The target is an integrase SAM-like N-terminal domain-containing protein from unclassified Deltaproteobacteria.

Target sequence: MSLANRMQQHWNEVKIFMKKEWPRFSGTTLQSINGNFDRFLFYLKDNYNNFPLEEAIARQKIQNFLNKLENLPE

Starting nanobody, numbered sequentially: EVQLVESGGGLVQPGGSLRLSCAASGGTSSSNVMGWFRQAPGKEREFVAAIDIRSGRTAYADSVKGRFTISADNSKNTAYLQMNSLKPEDTAVYYCAKFYPFFNYDWGQGTLVTVSS

Predicted starting complex, target first:
């Protein structure tokens, strides 16, 4: 299952995680993302500098969170 | 068009060290982010480390954190990956990359690293 699909499937949990990890995201922004990975990336680019690096970091953080949530081996 | 020239691979014993280099030349780019991915046989290419060559900010995959160090020489448009405490599971072809928005990359030719007794 793709990272994008996993994020959508677990959006309630991921939303809480995103609020902690990317504090510049408002509640309205999180509601607009609504589990869509591409929208998350567009808001990430809009709110944070050095987007290619932040994109790599964000993918790693989301993947690690989902792995722990789903109790998958590391 | 950007050209990425990699060097530094080889065969090393477990616990050993290697240093990879990647020099960027040609073209104009909006991205200052360089890094490495690696691909073991039968596996998908995975992120290893990245650095913004102007600011020095870094990111690492969890599997290499504390063992690998990425650095840069901005005057040479070159990134370096110092790989310490190497394990057999680090065996892969290591690809230097220049990072662009939305997971777009320019790729180097790849450098084989083999960690074996």
């Amino acid at each position: 299952m793709s990272l994008a699909n996993r994020m959508q499937q677990h959006w309630n949990e991921v939303k809480i995680f995103m609020k902690k990890e990317w504090p510049r995201f408002s509640g309205t922004t999180l509601q607009s993302i609504n589990g869509n990975f591409d929208r998350f990336l567009f808001y990430l680019k809009d709110n944070y500098n050095n987007f290619p690096l932040e994109e790599a970091i964000a993918r790693q953080k989301i993947q690690n969170f989902l792995n722990k949530l789903e109790n998958l081996p590391e | 068009e950007v050209q990425l020239v990699e060097s530094g691979g080889g065969l090393v014993q477990p616990g050993g060290s290697l240093r990879l280099s990647c020099a960027a030349s040609g073209g104009t780019s909006s991205s200052n982010v360089m890094g490495w991915f690696r691909q073991a046989p039968g596996k998908e290419r995975e992120f290893v480390a990245a650095i913004d060559i102007r600011s020095g900010r870094t990111a690492y995959a969890d599997s290499v954190k504390g063992r690998f160090t990425i650095s840069a020489d901005n005057s040479k448009n070159t990134a370096y990956l110092q790989m310490n405490s190497l394990k057999p599971e680090d065996t892969a072809v290591y690809y230097c990359a220049k990072f662009y928005p939305f997971f777009n990359y320019d790729w180097g030719q790849g450098t084989l690293v083999t960690v074996s007794s």

All structures and binding effects here are computed predictions, not measurements.

The first variant makes two mutations in the binder, T58S in CDR2 and F103Y in CDR3. Thr58 grazes the target's Leu53, while Phe103 lies against the target's Phe37, Leu41, Glu55 and Arg59, with a backbone hydrogen bond to Glu55. Following these mutations, the target is predicted to be bound about as well as by the starting design, which remains the running best. Ser58 makes no lasting contact. Tyr103 loses Phe37 but gains a hydrogen bond to Arg59, possibly an even trade.

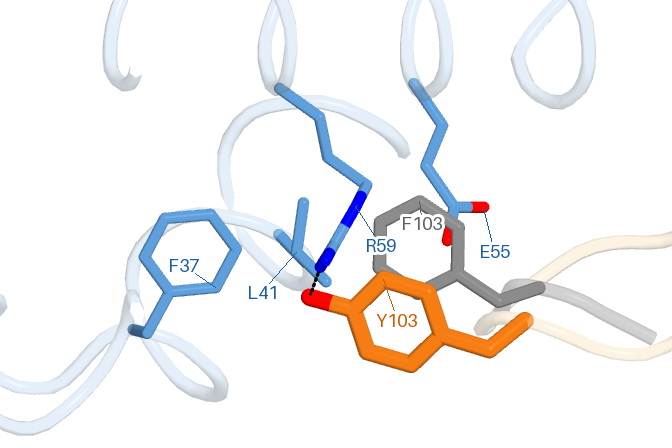
F103Y beside the target's Phe37, Leu41, Glu55 and Arg59, with the old side chain gray, the new one orange and target residues blue. Only one of the repeated predictions is pictured each time, with dashes for its possible hydrogen bonds; only those that persist from model to model count as bonds in the text.

Next come R57S and Y100R. Arg57, in CDR2, rests on the target's Leu53 and forms a salt bridge with its Glu54. Tyr100, in CDR3, only brushes the target's Pro52 and Glu55. Next to the running best, this variant is predicted to bind worse. Its placement is uncertain, but serine has neither the reach nor the charge for that salt bridge.

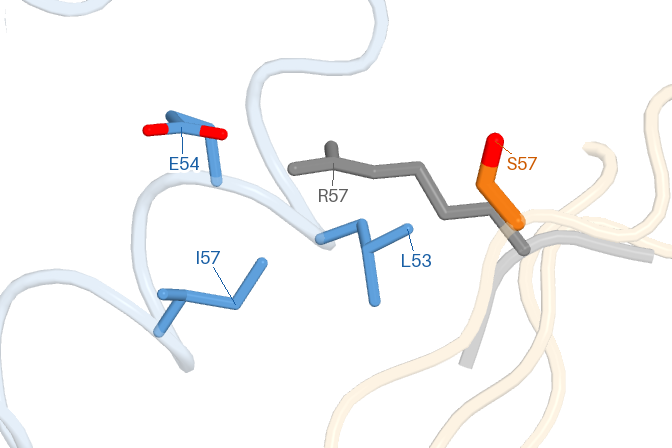
R57S with the target's Leu53, Glu54 and Ile57.

S55N and Y100L change two binder residues at the fringe of the interface: Ser55 skims the target's Asn50, and Tyr100 its Pro52 and Glu55. The variant is dropped, with weaker predicted binding. No reliable pose emerges, and such light original contacts do not explain the loss.

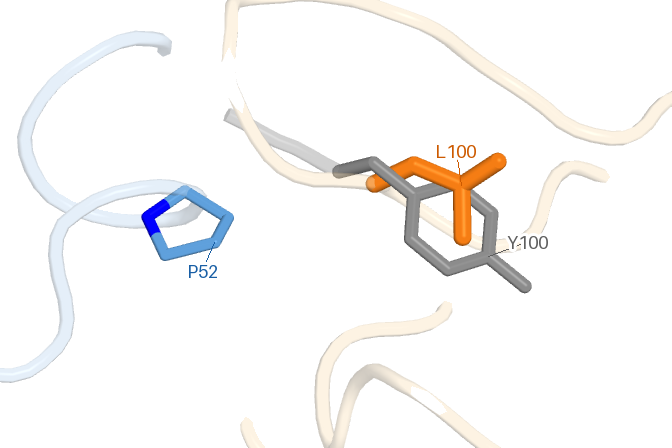
Y100L near the target's Pro52, with the variant laid onto the earlier design's pose.

S31P puts proline at a CDR1 position with no stable target contact, and Y100E puts an acid in place of the ring that grazes the target's Pro52 and Glu55. With both introduced, predicted affinity falls. The pose is unresolved. Proline could strain CDR1, or Tyr100 may help shape CDR3.

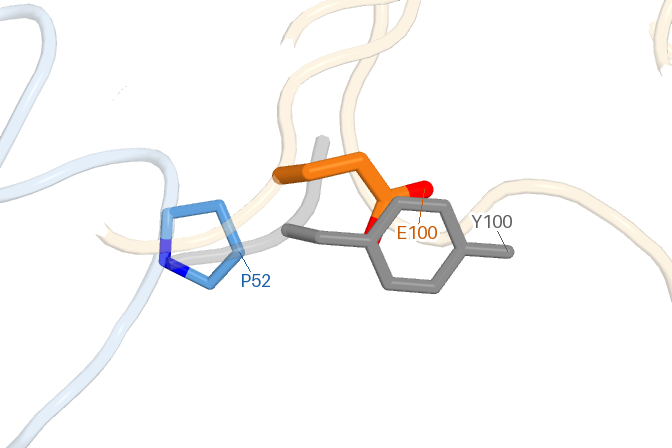
Y100E beside the target's Pro52.

R57D reverses the charge that pairs with the target's Glu54, and Y100R again replaces the lightly touching tyrosine. Following these mutations, the target is expected to be bound worse than by the running best. There is no dependable pose, though an aspartate facing Glu54 would plausibly turn attraction into repulsion.

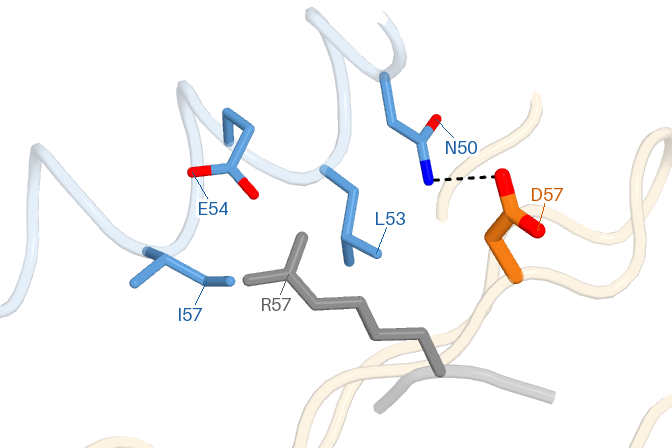
R57D among the target's Asn50, Leu53, Glu54 and Ile57.

P101N and F103I both alter CDR3. Pro101 nestles against the target's Phe51 and Pro52, and Phe103 covers the patch around the target's Leu41 and Arg59. Next to the running best, the variant binds worse in the prediction. Its geometry is uncertain, but losing a rigid proline and a broad ring could loosen both the loop and its packing.

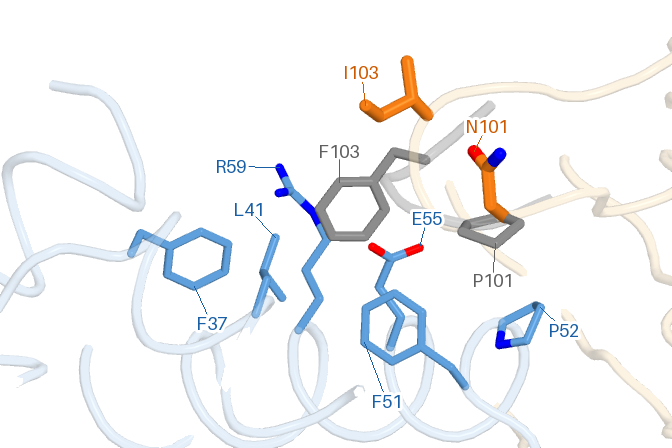
F103I and P101N, laid onto the earlier design's pose, with the target's Phe37, Leu41, Phe51, Pro52, Glu55 and Arg59.

V33T adds polarity to CDR1, where Val33 meets the target's Pro52 and Leu53, and F103Y adds a hydroxyl to the ring by the target's Leu41 and Arg59. The variant shows no predicted gain or loss, and the running best stands. Both mutations roughly preserve shape, which may explain the tie, but without a trustworthy pose it is weak evidence.

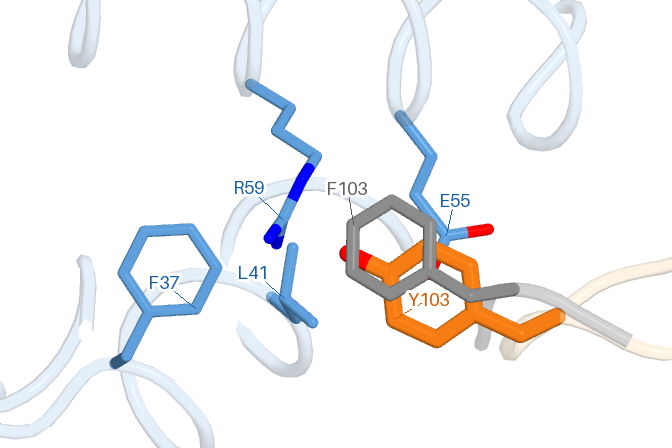
F103Y with the target's Phe37, Leu41, Glu55 and Arg59.

I53V, R57S and F99K arrive together. The binder's Ile53 has no persistent contact, its Arg57 pairs with the target's Glu54, and its Phe99, in CDR3, leans on the target's Ala56. With these introduced, computed affinity falls. No clear pose results. Removing the salt bridge and putting a charge beside a nonpolar alanine are both plausible costs.

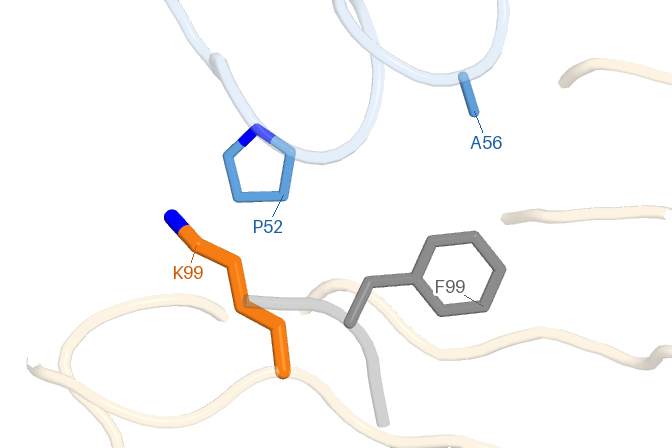
F99K near the target's Pro52 and Ala56, laid onto the earlier design's pose.

D52N, A59L and F99S change three contacting residues. In CDR2, Asp52 hydrogen-bonds to the target's Asn50 and Ala59 touches its Ile57, while in CDR3, Phe99 meets its Ala56. Following these mutations, the target is predicted to be bound worse than by the running best. The pose is unsettled, so the neutralized aspartate, the bulkier leucine and the missing ring all remain suspects.

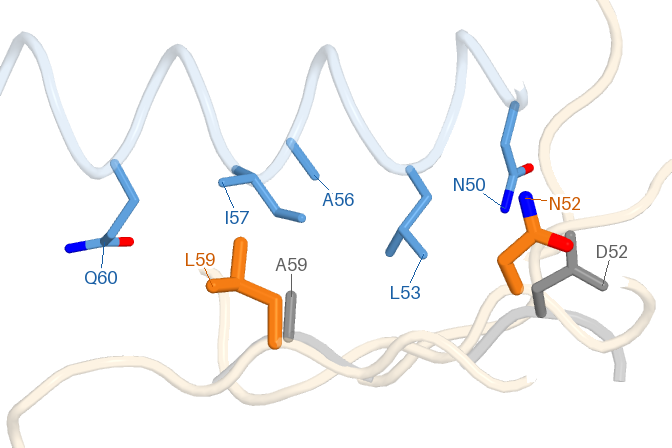
A59L and D52N, laid onto the earlier design's pose, with the target's Asn50, Leu53, Ala56, Ile57 and Gln60.

S31T alters the binder's noncontacting Ser31, and F102W enlarges a CDR3 ring that sits against the target's Leu41, Lys45 and Phe51. Next to the running best, this variant is predicted to bind better, and it takes over. Trp102 keeps those contacts and the backbone hydrogen bond to the target's Glu55, and also reaches the target's Phe42. Thr31 just grazes the target's Pro52, which the binder's Val33 no longer packs against. The larger ring probably fills the hydrophobic patch more fully, though neither mutation is tested alone.

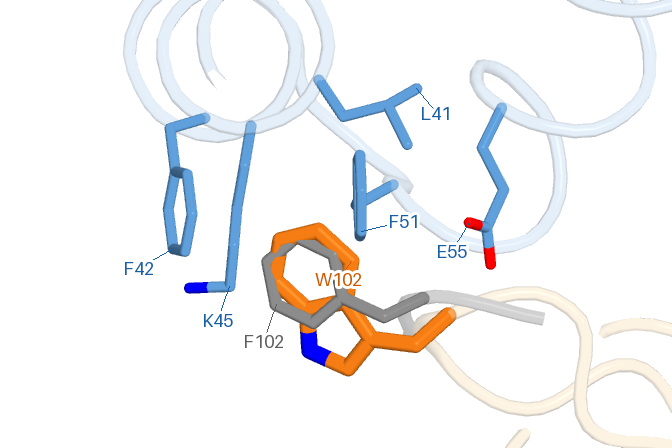
F102W against the target's Leu41, Phe42, Lys45, Phe51 and Glu55.

Y100V and F103H replace the binder rings on either side of Pro101 and Trp102. Tyr100 skims the target's Pro52 and Glu55, and Phe103 contacts its Phe37, Leu41, Glu55 and Arg59. The variant is discarded, with far weaker predicted binding. No firm pose is found. Histidine may be too polar for this patch, and valine may support the loop less well than tyrosine.

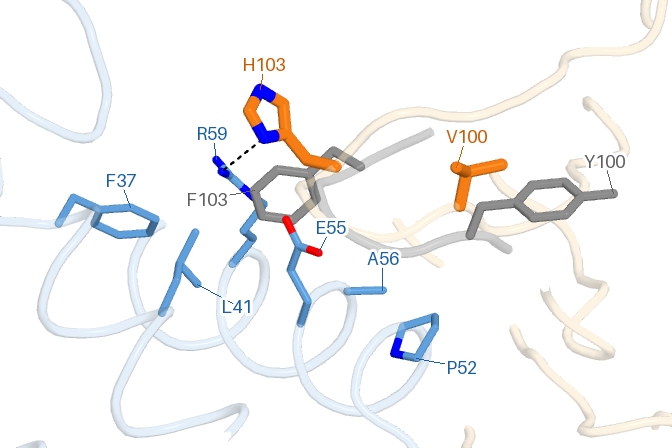
F103H and Y100V with the target's Phe37, Leu41, Pro52, Glu55, Ala56 and Arg59.

The next variant combines I53T, A59Y and F99L. The binder's Ile53 makes no regular contact, Ala59 reaches only the target's Ile57, and Phe99 rests on the target's Ala56. With these introduced, predicted affinity rises sharply, and all three carry forward. Tyr59 extends along a target helix, covering Ile57, Gln60 and Lys61. Thr53 stays out of contact, and Leu99 lightly touches the target's Pro52 and Ala56. The binder's Val33 regains Pro52, and its framework Phe47 now meets the target's Gln60. The tyrosine's added surface is the likeliest reason, although it is not isolated.

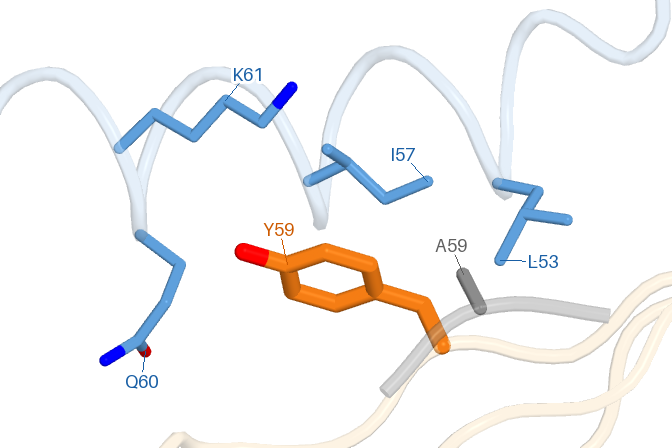
A59Y with the target's Leu53, Ile57, Gln60 and Lys61.

R57N and Y59H act on two CDR2 residues: Arg57, which engages the target's Leu53 and Glu54, and the new Tyr59, which spans its Ile57, Gln60 and Lys61. Following these mutations, the target is predicted to be bound far worse than by the running best. Asn57 loses the salt bridge and hardly reaches Leu53. His59 keeps Ile57 and hydrogen-bonds to Gln60, but gives up Lys61. The new bond apparently cannot repay the lost charge pairing and packing.

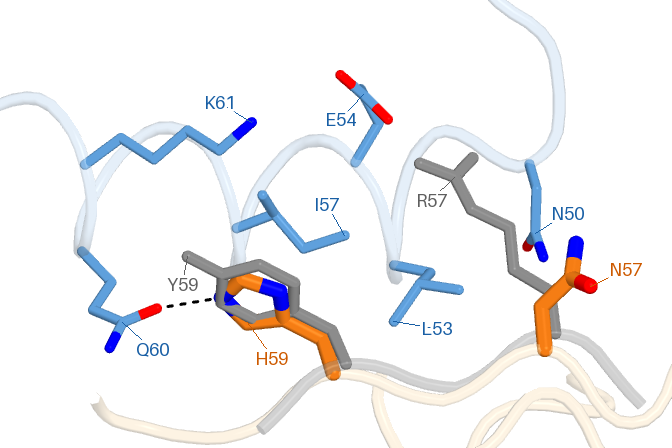
Y59H and R57N with the target's Asn50, Leu53, Glu54, Ile57, Gln60 and Lys61.

D52N removes the charge from the binder residue that hydrogen-bonds to the target's Asn50, and Y100L replaces the ring grazing its Pro52 and Glu55. Next to the running best, the variant is modelled as binding far worse. Its pose is unreliable. Asparagine may be a poorer acceptor than aspartate here, but Y100L has already appeared in a weaker variant and could be responsible.

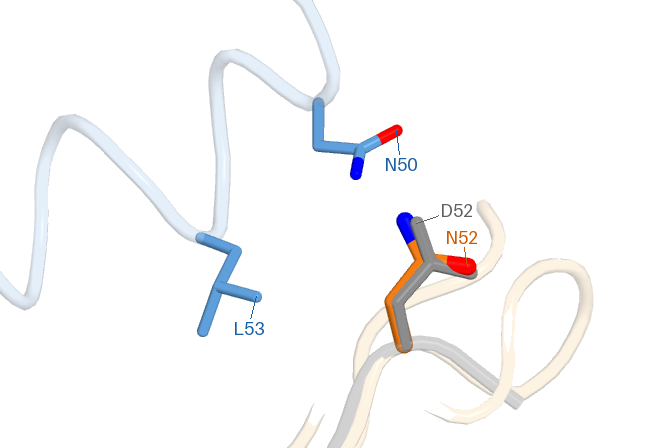
D52N near the target's Asn50 and Leu53, laid onto the earlier design's pose.

A50V and S55Y enlarge two small CDR2 residues. Ala50 scarcely reaches the target's Leu53, and Ser55 skims the target's Asn50. The variant is a keeper, predicted to bind far better, and becomes the running best. Val50 now packs against Leu53, while Tyr55 makes no consistent contact. That points to valine closing a small hydrophobic gap, though an indirect effect of the tyrosine cannot be excluded.

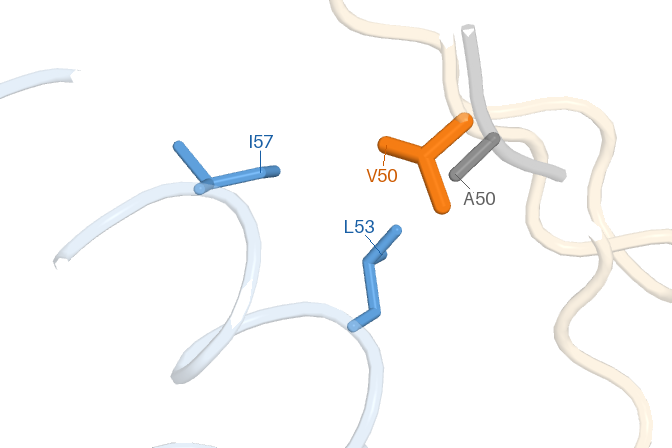
A50V beside the target's Leu53 and Ile57.

Y59M swaps the ring lying along the target's Ile57, Gln60 and Lys61 for a flexible chain, and L99G removes a side chain that brushes its Pro52 and Ala56. With both introduced, predicted affinity falls steeply. The pose is in doubt. Methionine may cover the helix less well, and glycine may make CDR3 too mobile.

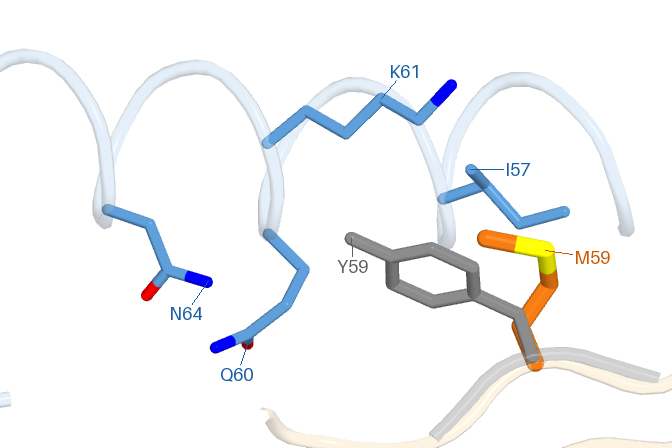
Y59M, laid onto the earlier design's pose, with the target's Ile57, Gln60, Lys61 and Asn64.

V50L, F103G and Y105S come as a set. The binder's Val50 contacts the target's Leu53, Phe103 now rests on the target's Leu41, Glu55 and Arg59, and Tyr105 in CDR3 grazes the target's Ala56. Following these mutations, the target is expected to be bound far worse than by the running best. Gly103 retains only the backbone hydrogen bond, Ser105 loses contact, and Leu50 shifts to the target's Ala56 and Ile57. The binder's Asp52 picks up Leu53, but its Tyr59 loses the target's Gln60 and its Trp102 loses the target's Lys45. The missing rings and an oversized leucine may together unseat the interface.

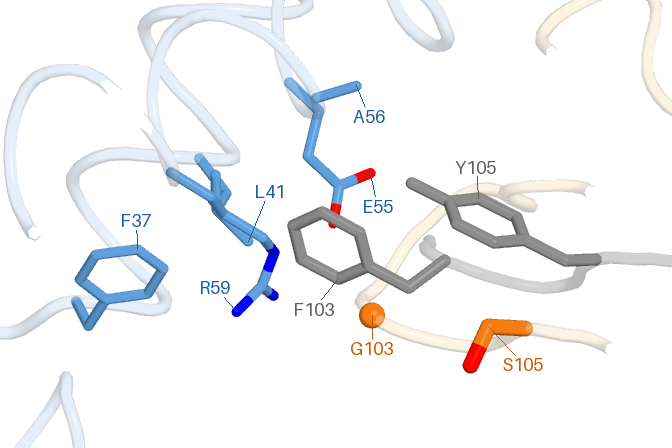
F103G and Y105S with the target's Phe37, Leu41, Glu55, Ala56 and Arg59.

V33T and F103Y return, this time on the current running best, where Val33 touches the target's Pro52 and Leu53, and Phe103 its Leu41, Glu55 and Arg59. Next to that design, the variant is predicted to bind worse. Thr33 keeps its packing and adds a hydrogen bond to the target's Asn50. Tyr103 holds Arg59 and the backbone bond but no longer packs against Leu41 or Glu55. Since this pair tied earlier, the cost of the added hydroxyls seems to depend on the surrounding interface.

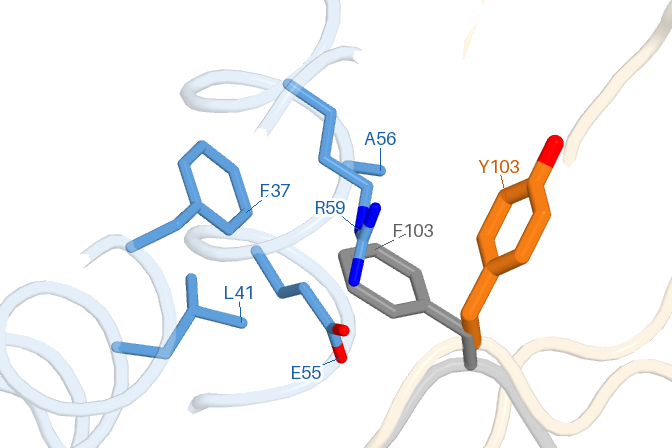
F103Y with the target's Phe37, Leu41, Glu55, Ala56 and Arg59.

The overall best design carries S31T, A50V, I53T, S55Y, A59Y, F99L and F102W. It has a confidently modelled interface and is predicted to bind far better than the start.

Final sequence: EVQLVESGGGLVQPGGSLRLSCAASGGTSSTNVMGWFRQAPGKEREFVAVIDTRYGRTYYADSVKGRFTISADNSKNTAYLQMNSLKPEDTAVYYCAKLYPWFNYDWGQGTLVTVSS

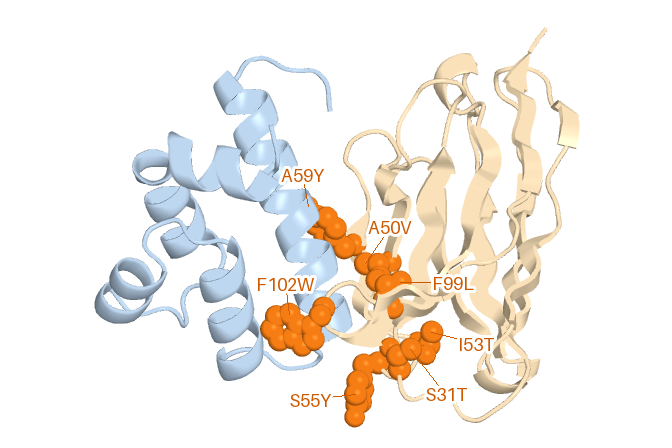
The final complex, with the target pale blue, the binder pale orange and side chains that differ from the start as orange spheres.

For this target, the predictions favor broad nonpolar packing backed by a few polar anchors. In the binder's CDR3, that means Pro101 against the target's Phe51 and Pro52, tryptophan at 102 against the target's Leu41, Phe42, Lys45 and Phe51, and phenylalanine at 103 by the target's Leu41 and Arg59. The backbone at both 102 and 103 hydrogen-bonds to the target's Glu55.

Elsewhere on the binder, they favor compact valines at 33 and 50 around the target's Leu53, and tyrosine at 59 along the target's Ile57, Gln60 and Lys61, helped by framework Phe47. The anchors are the binder's Arg57, paired with the target's Glu54, and its Asp52, bonded to the target's Asn50.

The predictions disfavor removing either anchor's charge, shrinking the rings at binder positions 59 and 103, or putting lysine, serine or glycine at 99. Every variant replacing the binder's Tyr100 also fares worse, despite its slight contact. Because mutations always come in combination, each of these single-position preferences remains an inference.